Antibody variants against a Tenacibaculum MazG domain protein

The target is the NTP pyrophosphohydrolase MazG putative catalytic core domain-containing protein from Tenacibaculum: MTENEAIQKIQEELVKAESKHPFWPTDILHQIAIVNEESGEATRAALQYQYEKGELKEVQTELIQTAAMCIRMLKNLDL

The starting binder is an antibody Fv: VH: EVQLVQSGAEVKKPGASVKVSCKASGYNFEHDFFHWVRQAPGQGLEWIGFIFPSSGISTYRRKFQGRVTMTADTSTSTVYMELSSLRSEDTAVYYCARDNYESEYIVIEYWGQGTLVTVSS VL: DVQVTQSPSSLSASVGDRVTITCRSSQSLTSKDGDNLLSWYLHKPGKAPQLLIYEASTRASGVPDRFSGSGSGTDFTLTISSLQPEDFATYYCQQYRDTPYTFGQGTKVEIK

Here is the predicted structure of the unmutated complex.
């Protein structure tokens, strides 16, 4: 996966999340908990790949979701 | 009711560009995905890409990257597809389509009537 | 890219026949939530495509119950339990697990 392909997949995931799950919390600790949940899923996918015959594609999927939620949180910070 | 009304048929020469419009009604235009799908004579359906109007973020099938541009005008509830550097093999019926808002996934459900684009010398 | 392949490419049938069409994906279409991200469309010349089935087995609103979908992972089937005159058309499967979304090559159902 090239850098441009990764960015495109992250943007796709972002807009899917915004369309299908429009609720985004206003509390910053709740917001970061959402990001941390996706990061934890990426860790689980990596452990499954390493020890449990998980697929590398699942690691990729969770990384894309984590990055999309980072962007979503950044867009919704009231600076 | 969801309706998608496309612009009329076009005849173009090789090397030209075409811009097809698709006016949507019925639901919240800004939060749905709009797809473009084509069918060349004697061929199957081919997905070109989609656009999310509120952000303008779009995804194109690789073979169209660099030749296709999708845009949206939220004030008129209209999406556009522009295809440049036209070739005879681009002759097709071009459909706009809108996703099923009840699914958690991007499922194409509502289709426009189609726009015939003919590319001939 | 994920490819989907239909079988057969065409078939001839009579009104009242049971028709089955298969779709095979080059990769699993199962999401992490267990949903199978495959849809079926009916397409007649001069008309817009019509969604029949999504998520492998869910019938779209207004679609007659003679249409049913089944399968999971990589192997999927559309069944028409009793073919009607309006069912002579070309049928397409489409995956929406990953972009680019891809259609099968189509199965033309013709009158015998």
């Amino acid at each position: 996966m090239t850098e441009n392909e990764a960015i495109q997949k992250i943007q796709e995931e972002l807009v899917k999340a915004e369309s299908k799950h429009p609720f985004w919390p206003t509390d910053i600790l709740h917001q970061i908990a959402i990001v941390n949940e996706e990061s934890g899923e990426a860790t689980r996918a990596a452990l499954q790949y390493q020890y449990e015959k998980g697929e590398l594609k699942e690691v990729q999927t969770e990384l894309i979701q984590t990055a999309a939620m980072c962007i979503r949180m950044l867009k919704n910070l009231d600076l | 009711e969801v309706q998608l009304v496309q612009s009329g048929a076009e005849v173009k020469k090789p090397g030209a560009s075409v811009k097809v419009s698709c006016k949507a009604s019925g639901y919240n235009f800004e939060h749905d995905f709009f797809h473009w799908v084509r069918q060349a004579p004697g061929q199957g359906l081919e997905w070109i890409g989609f656009i999310f109007p509120s952000s303008g973020i779009s995804t194109y099938r690789r073979k169209f990257q660099g030749r296709v541009t999708m845009t949206a005008d939220t004030s008129t509830s209209t999406v556009y597809m522009e295809l440049s550097s036209l070739r005879s093999e681009d002759t097709a019926v071009y459909y706009c389509a809108r996703d099923n808002y009840e699914s958690e996934y991007i499922v194409i459900e509502y289709w426009g009537q189609g726009t015939l684009v003919t590319v001939s010398s | 890219d994920v490819q989907v392949t239909q079988s057969p490419s065409s078939l001839s049938a009579s009104v009242g026949d049971r028709v089955t069409i298969t779709c095979r994906s080059s990769q699993s279409l199962t999401s992490k939530d267990g949903d199978n991200l495959l849809s079926w469309y009916l397409h007649k010349p001069g008309k817009a495509p019509q969604l029949l089935i999504y998520e492998a087995s869910t019938r779209a609103s207004g679609v007659p119950d003679r249409f049913s979908g089944s399968g999971s992972g990589t192997d999927f089937t559309l069944t028409i339990s009793s073919l009607q005159p309006e069912d002579f058309a070309t049928y397409y499967c489409q995956q929406y697990r990953d972009t680019p979304y891809t259609f099968g090559q189509g199965t033309k159902v013709e009158i015998k």

The site is largely helical, centred on target Gln8 to His21, with a second patch from Lys57 to Gln65. Numbering is sequential along each chain. Antibody residues are marked heavy or light, and all others belong to the target. Every structure and effect on binding here is a model's prediction, presumably a reasonable guess, and none has been measured. The starting antibody serves as the current lead until a design overtakes it.

Q: What happens with heavy Ser58→Arg in CDR-H2 and heavy Ile106→Arg in CDR-H3?

A: The design is predicted to bind far worse. In the current lead, heavy Ser58 makes a backbone hydrogen bond to Gln8, and heavy Ile106 rests against Lys16. With the arginines, the model finds no reliable placement for the antibody. A positive charge beside Lys16 may be unfavorable, though either replacement could be responsible.

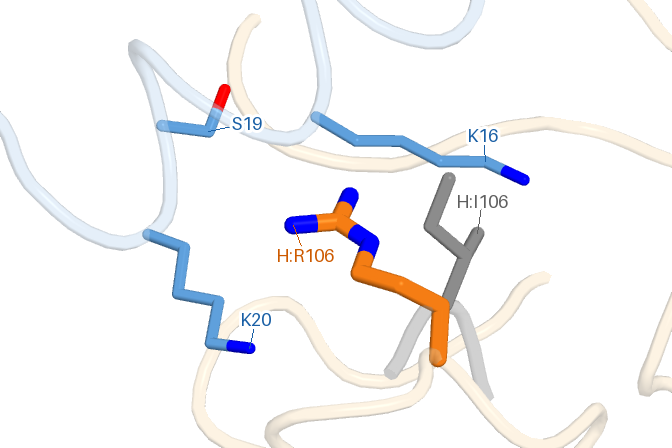
Heavy Ile106→Arg is shown with the old side chain in gray, the new in orange, and target Lys16, Ser19 and Lys20 in blue. Throughout, dashed lines are the polar contacts of just the one model drawn; only those that persist from model to model count as bonds in the text.

Q: How does light Thr99→Tyr in CDR-L3 fare?

A: It comes out far behind in the prediction. The threonine hydrogen-bonds to Lys9 and Glu12 while fitting against Glu12, whereas the tyrosine design has no dependable binding geometry. Tyrosine keeps a hydroxyl, but its ring probably holds that group too far out and crowds the helix.

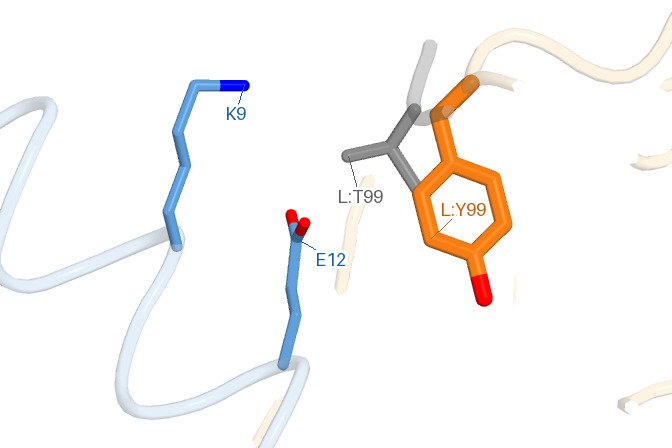
Light Thr99→Tyr appears beside target Lys9 and Glu12.

Q: What about heavy Phe33→His in CDR-H1 with heavy Phe52→Trp in CDR-H2?

A: By the model, this pair is much less likely to bind. Both phenylalanines cover Val15 and Ser19, and heavy Phe33 also reaches Lys16. No trustworthy complex emerges afterward. Histidine is more polar and tryptophan bulkier, so either might spoil the fit around Val15.

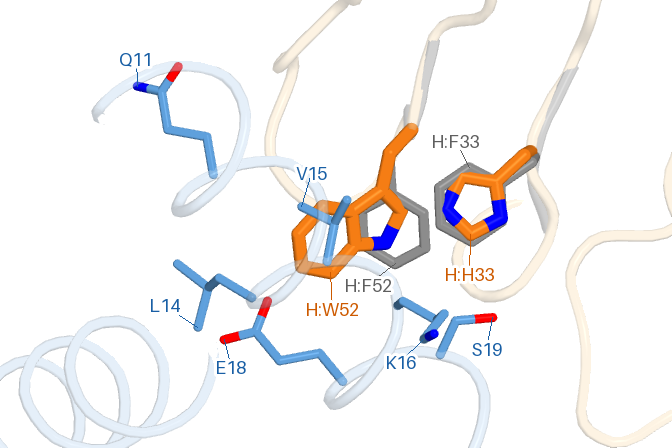
Heavy Phe33→His and Phe52→Trp are overlaid on the earlier pose near target Val15, Lys16 and Ser19.

Q: What follows from light Lys32→Tyr in CDR-L1 plus light Thr99→Leu?

A: Predicted binding is far worse. Light Lys32 ordinarily forms a salt bridge with Glu62 and a hydrogen bond with Gln65. Tyrosine lacks its charge, and leucine lacks the hydroxyl of light Thr99. Either loss could explain why the model cannot settle on an interface.

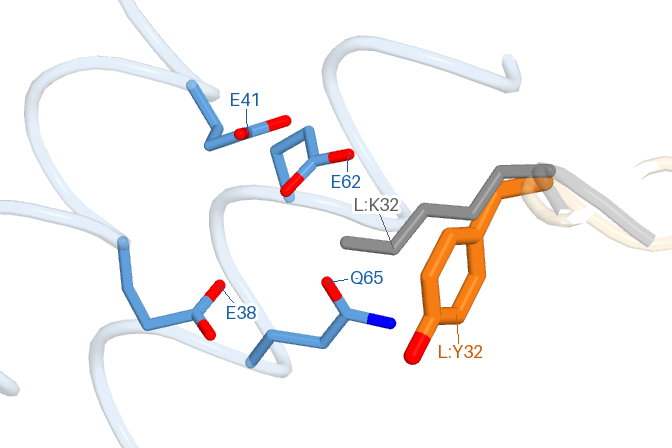
Light Lys32→Tyr is superimposed on the earlier pose among target Glu38, Glu41, Glu62 and Gln65.

Q: How do heavy Asp99→Ile and heavy Ile106→Thr, both in CDR-H3, compare with the current lead?

A: They fall far behind in the prediction. Isoleucine cannot reproduce the salt bridge from heavy Asp99 to Lys20, and threonine offers less nonpolar surface to Lys16. Both explanations are inferences, since the new design's placement is uncertain.

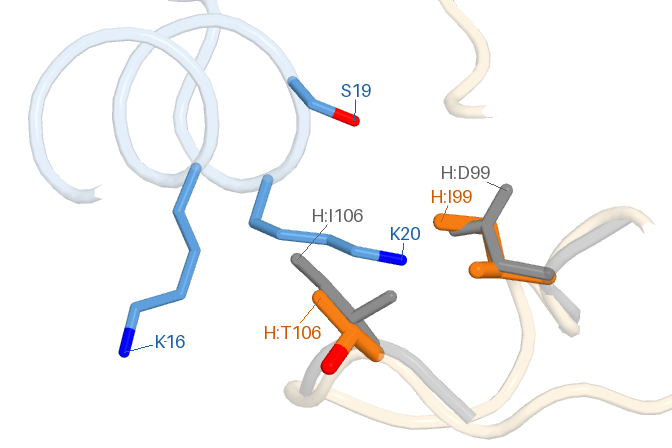
Heavy Asp99→Ile and Ile106→Thr are laid onto the earlier pose beside target Lys16, Ser19 and Lys20.

Q: What is the effect of heavy Thr59→Tyr in CDR-H2 with light Thr99→Asp?

A: The model rates binding as much less likely. Both threonines hydrogen-bond to Glu12 and lie against it, and heavy Thr59 also bonds to Gln8. The new contacts cannot be read reliably, but aspartate may repel Glu12 and tyrosine may be too large.

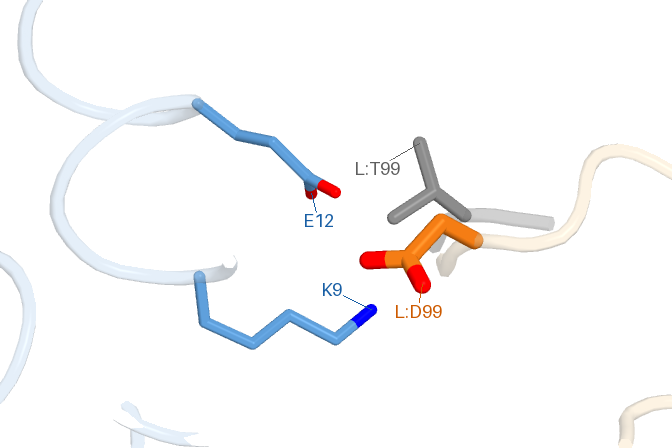
Light Thr99→Asp is overlaid on the earlier pose with target Lys9 and Glu12.

Q: Where do heavy Phe52→Asn and light Lys32→Ser leave the design?

A: It is predicted to bind far worse, with no convincing arrangement on the target. Small polar groups replace both the ring over Val15 and the charge facing Glu62, plausibly weakening two separate patches at once.

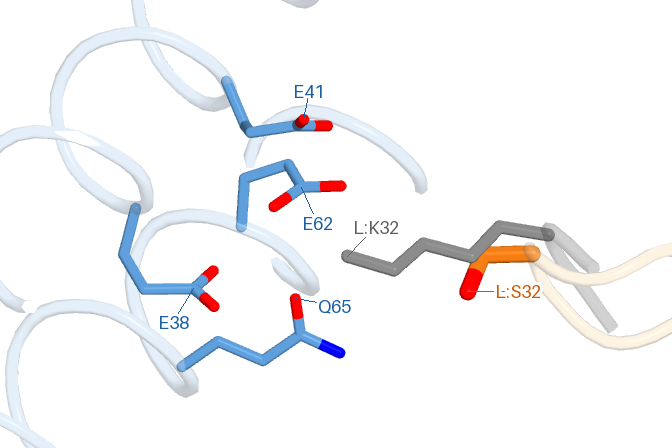
Light Lys32→Ser is set on the earlier pose near target Glu38, Glu62 and Gln65.

Q: What happens with heavy Asp32→Gln in CDR-H1 and heavy Ile57→Leu in CDR-H2?

A: This design comes out ahead in the prediction and becomes the current lead. Leucine keeps isoleucine's contacts with Gln11 and Val15 and also reaches Glu12. Elsewhere, heavy Phe50 now meets Glu12, and light Lys32 settles against Gln65. Leucine's different branching may suit the helix better. Heavy position 32 has no consistent target contact before or after, but its replacement could contribute indirectly.

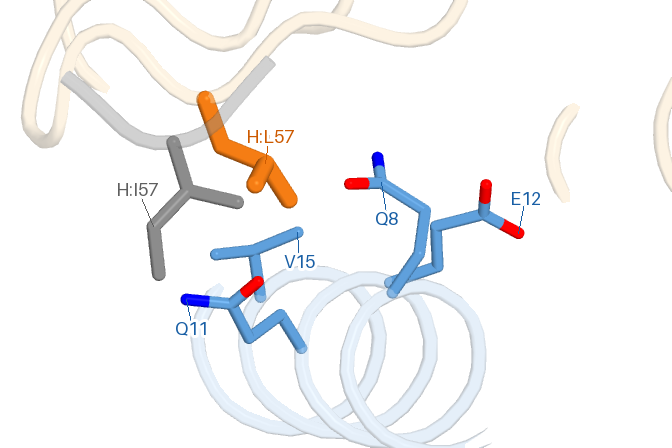
Heavy Ile57→Leu is shown with target Gln8, Gln11, Glu12 and Val15.

Q: How does heavy Asp99→Gly fare on its own?

A: It is much less likely to bind, by the model, which no longer places the antibody with confidence. Glycine removes the carboxylate paired with Lys20 and may also loosen the loop. This single replacement suggests that the aspartate itself matters.

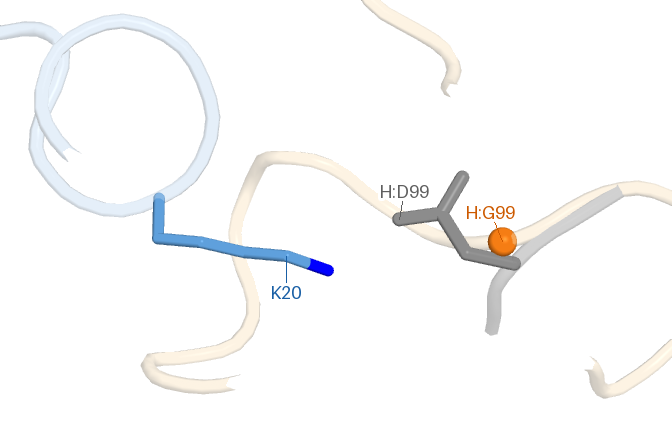
Heavy Asp99→Gly is superimposed on the earlier pose next to target Lys20.

Q: What about heavy Ser58→Asn with light Arg97→Glu in CDR-L3?

A: The pair is predicted to bind better, and both replacements join the current lead. Heavy Asn58 retains the backbone bond to Gln8. Reversing the charge at light position 97 moves its salt bridge from target Glu58 to target Lys57, while light Asp98 switches from Lys57 to Lys9. Heavy Phe50 loses its Glu12 contact. Giving each lysine an acidic partner may be the advantage, though neither replacement is tested alone.

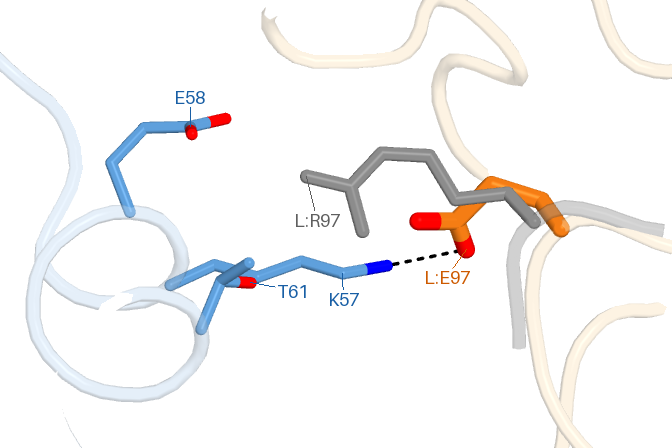
Light Arg97→Glu appears with target Lys57, Glu58 and Thr61.

Q: What does heavy Leu57→Lys do?

A: It comes out behind in the prediction. Lysine still touches Val15 but gives up leucine's contacts with Gln11 and Glu12. A branched nonpolar side chain seems to cover this surface better than a flexible charged one.

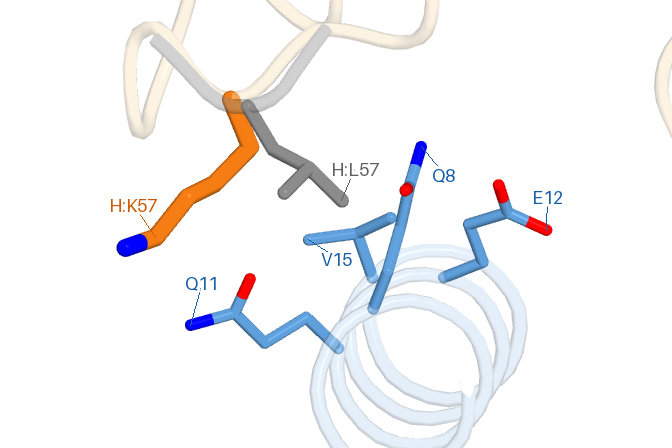
Heavy Leu57→Lys is drawn beside target Gln11, Glu12 and Val15.

Q: How do heavy Ser103→Arg and heavy Glu104→Ala in CDR-H3 perform?

A: Binding is predicted to be far worse. Heavy Arg103 preserves the backbone bond to Lys20, but alanine loses the hydrogen bond that heavy Glu104 makes to His21 in the current lead and only grazes Lys20. Target Lys57 also trades light Glu97 for light Asp98. A more positive loop may suit the nearby lysines poorly.

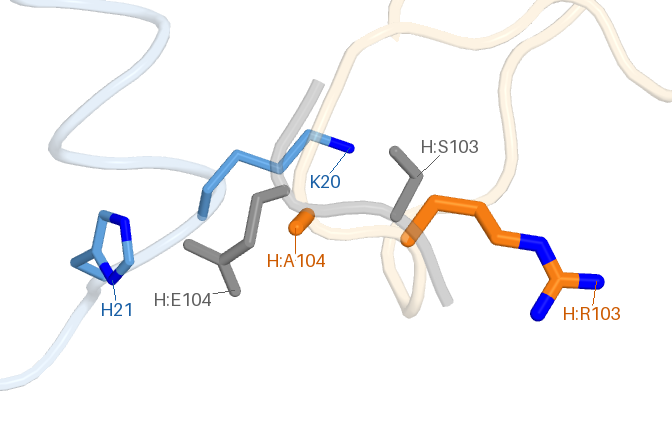
Heavy Ser103→Arg and Glu104→Ala are shown with target Lys20 and His21.

Q: What results from heavy Ser103→Gly plus light Thr99→Leu?

A: The design lands far behind in the prediction, without a well-defined complex. Glycine could in principle keep the backbone bond to Lys20, but leucine cannot make threonine's side-chain bonds to Lys9 and Glu12. Given the earlier designs, light Thr99→Leu is the stronger suspect.

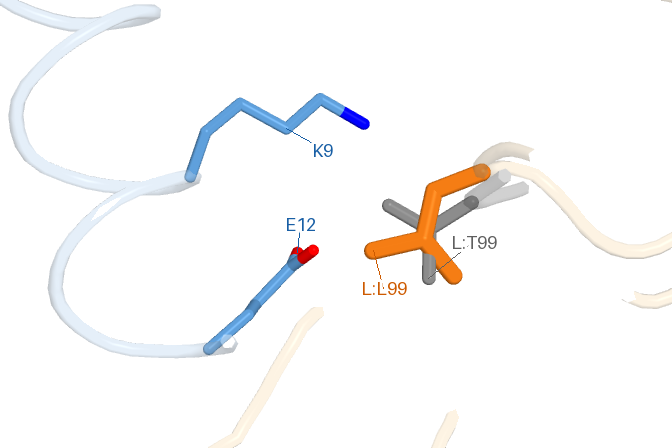
Light Thr99→Leu is laid onto the earlier pose near target Lys9 and Glu12.

Q: What about heavy Ser55→Thr in CDR-H2 with heavy Ile106→Met?

A: By the model, it is much less likely to bind. Heavy position 55 still only brushes Val15, and methionine lies against Lys16 as isoleucine does. The bond from heavy Glu104 to His21 disappears, but the contacts hardly explain so large a drop.

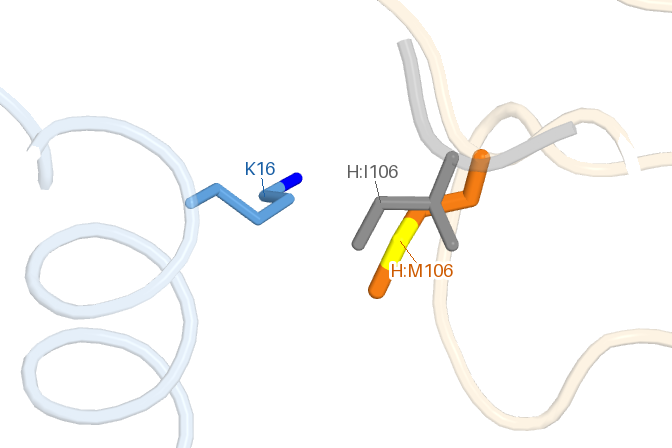
Heavy Ile106→Met is drawn next to target Lys16.

Q: How does heavy His31→Tyr in CDR-H1 fare?

A: It is more likely to bind, by the model, and is carried into the current lead. Both residues make the same backbone hydrogen bond to Ser19, so the contacts leave this gain unexplained.

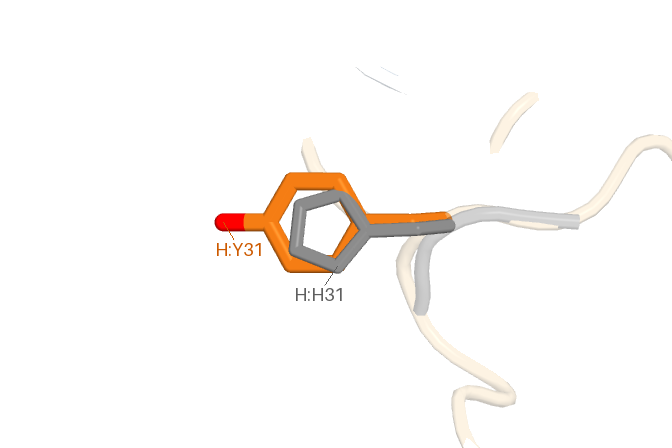
Heavy His31→Tyr is shown with no target residue close enough to be drawn.

Q: What is the effect of heavy Phe52→Ile with heavy Tyr105→Gln in CDR-H3?

A: The design is predicted to bind far worse. Isoleucine keeps Val15 but misses Ser19, and light Lys32 no longer rests against Gln65. Heavy Gln105 retains the backbone bond to Lys20 and adds a hydrogen bond to Lys16, which apparently cannot make up for losing one or both aromatic rings.

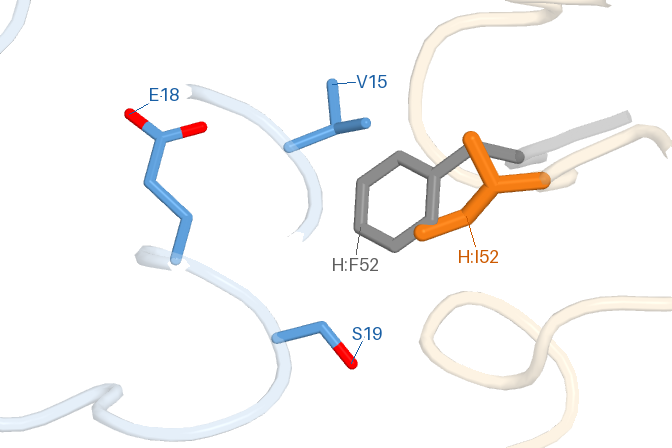
Heavy Phe52→Ile appears with target Val15, Glu18 and Ser19.

Q: Where do heavy Phe52→Arg and heavy Thr59→Val leave the design?

A: It comes out far behind in the prediction, with its position on the target unresolved. Arginine would bring charge to nonpolar Val15. Valine resembles threonine in shape but has no hydroxyl for Gln8 and Glu12. Either could account for the result.

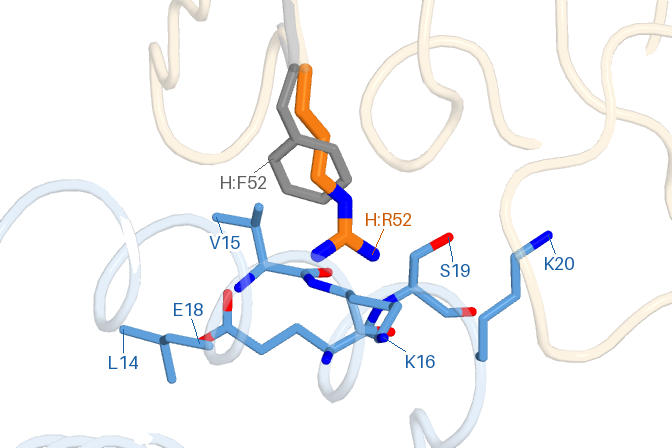
Heavy Phe52→Arg is overlaid on the earlier pose near target Val15, Glu18 and Ser19.

Q: What happens with heavy Leu57→Asn and heavy Asp99→Trp?

A: The model finds binding much less likely and offers no reliable interface. Asparagine probably covers Gln11, Glu12 and Val15 less well, while tryptophan puts uncharged bulk in place of the acidic partner of Lys20.

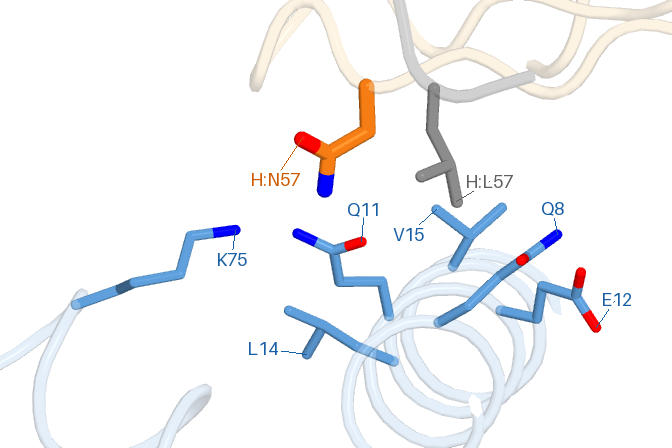
Heavy Leu57→Asn is shown with target residues including Gln11, Glu12 and Val15.

The best design overall carries heavy His31→Tyr, Asp32→Gln, Ile57→Leu and Ser58→Asn, together with light Arg97→Glu. It has a confidently modelled interface and is predicted to bind far better than the start.

Its sequence is: VH: EVQLVQSGAEVKKPGASVKVSCKASGYNFEYQFFHWVRQAPGQGLEWIGFIFPSSGLNTYRRKFQGRVTMTADTSTSTVYMELSSLRSEDTAVYYCARDNYESEYIVIEYWGQGTLVTVSS VL: DVQVTQSPSSLSASVGDRVTITCRSSQSLTSKDGDNLLSWYLHKPGKAPQLLIYEASTRASGVPDRFSGSGSGTDFTLTISSLQPEDFATYYCQQYEDTPYTFGQGTKVEIK

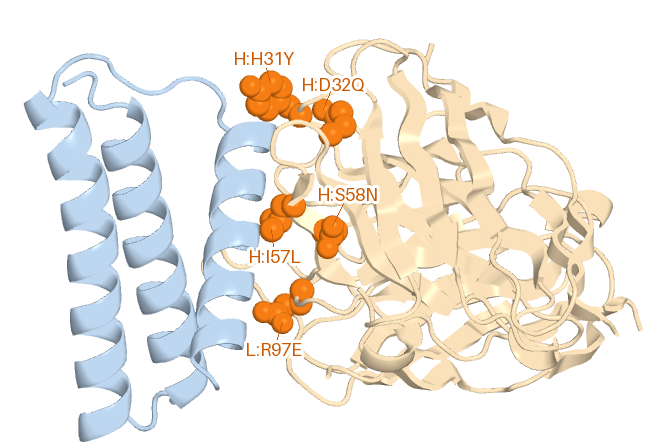
The final complex shows the target in pale blue and the antibody in pale orange, with side chains that differ from the start as orange spheres.

The predictions favor nonpolar cover over Val15 and the neighboring helix surface, supplied by heavy Phe33, Phe52, Leu57 and Ile106. Around Glu12 they favor small hydroxyl-bearing side chains, heavy Thr59 and light Thr99. They also favor matched charges: heavy Asp99 with target Lys20, light Glu97 with target Lys57, light Asp98 with target Lys9, and light Lys32 with target Glu38 and Glu62. Heavy Glu104 adds a hydrogen bond to His21. Heavy positions 31 and 58, which make backbone bonds, leave some room for variation.

Single replacements give the clearest support for aspartate at heavy 99, threonine at light 99, leucine over lysine at heavy 57 and tyrosine over histidine at heavy 31. The other preferences rest on paired replacements or modelled contacts alone. On that evidence, the predictions favor designs that avoid enlarging the threonines, replacing the phenylalanines, leaving Lys20 without its acidic partner, or adding positive charge near Lys16 and Lys20.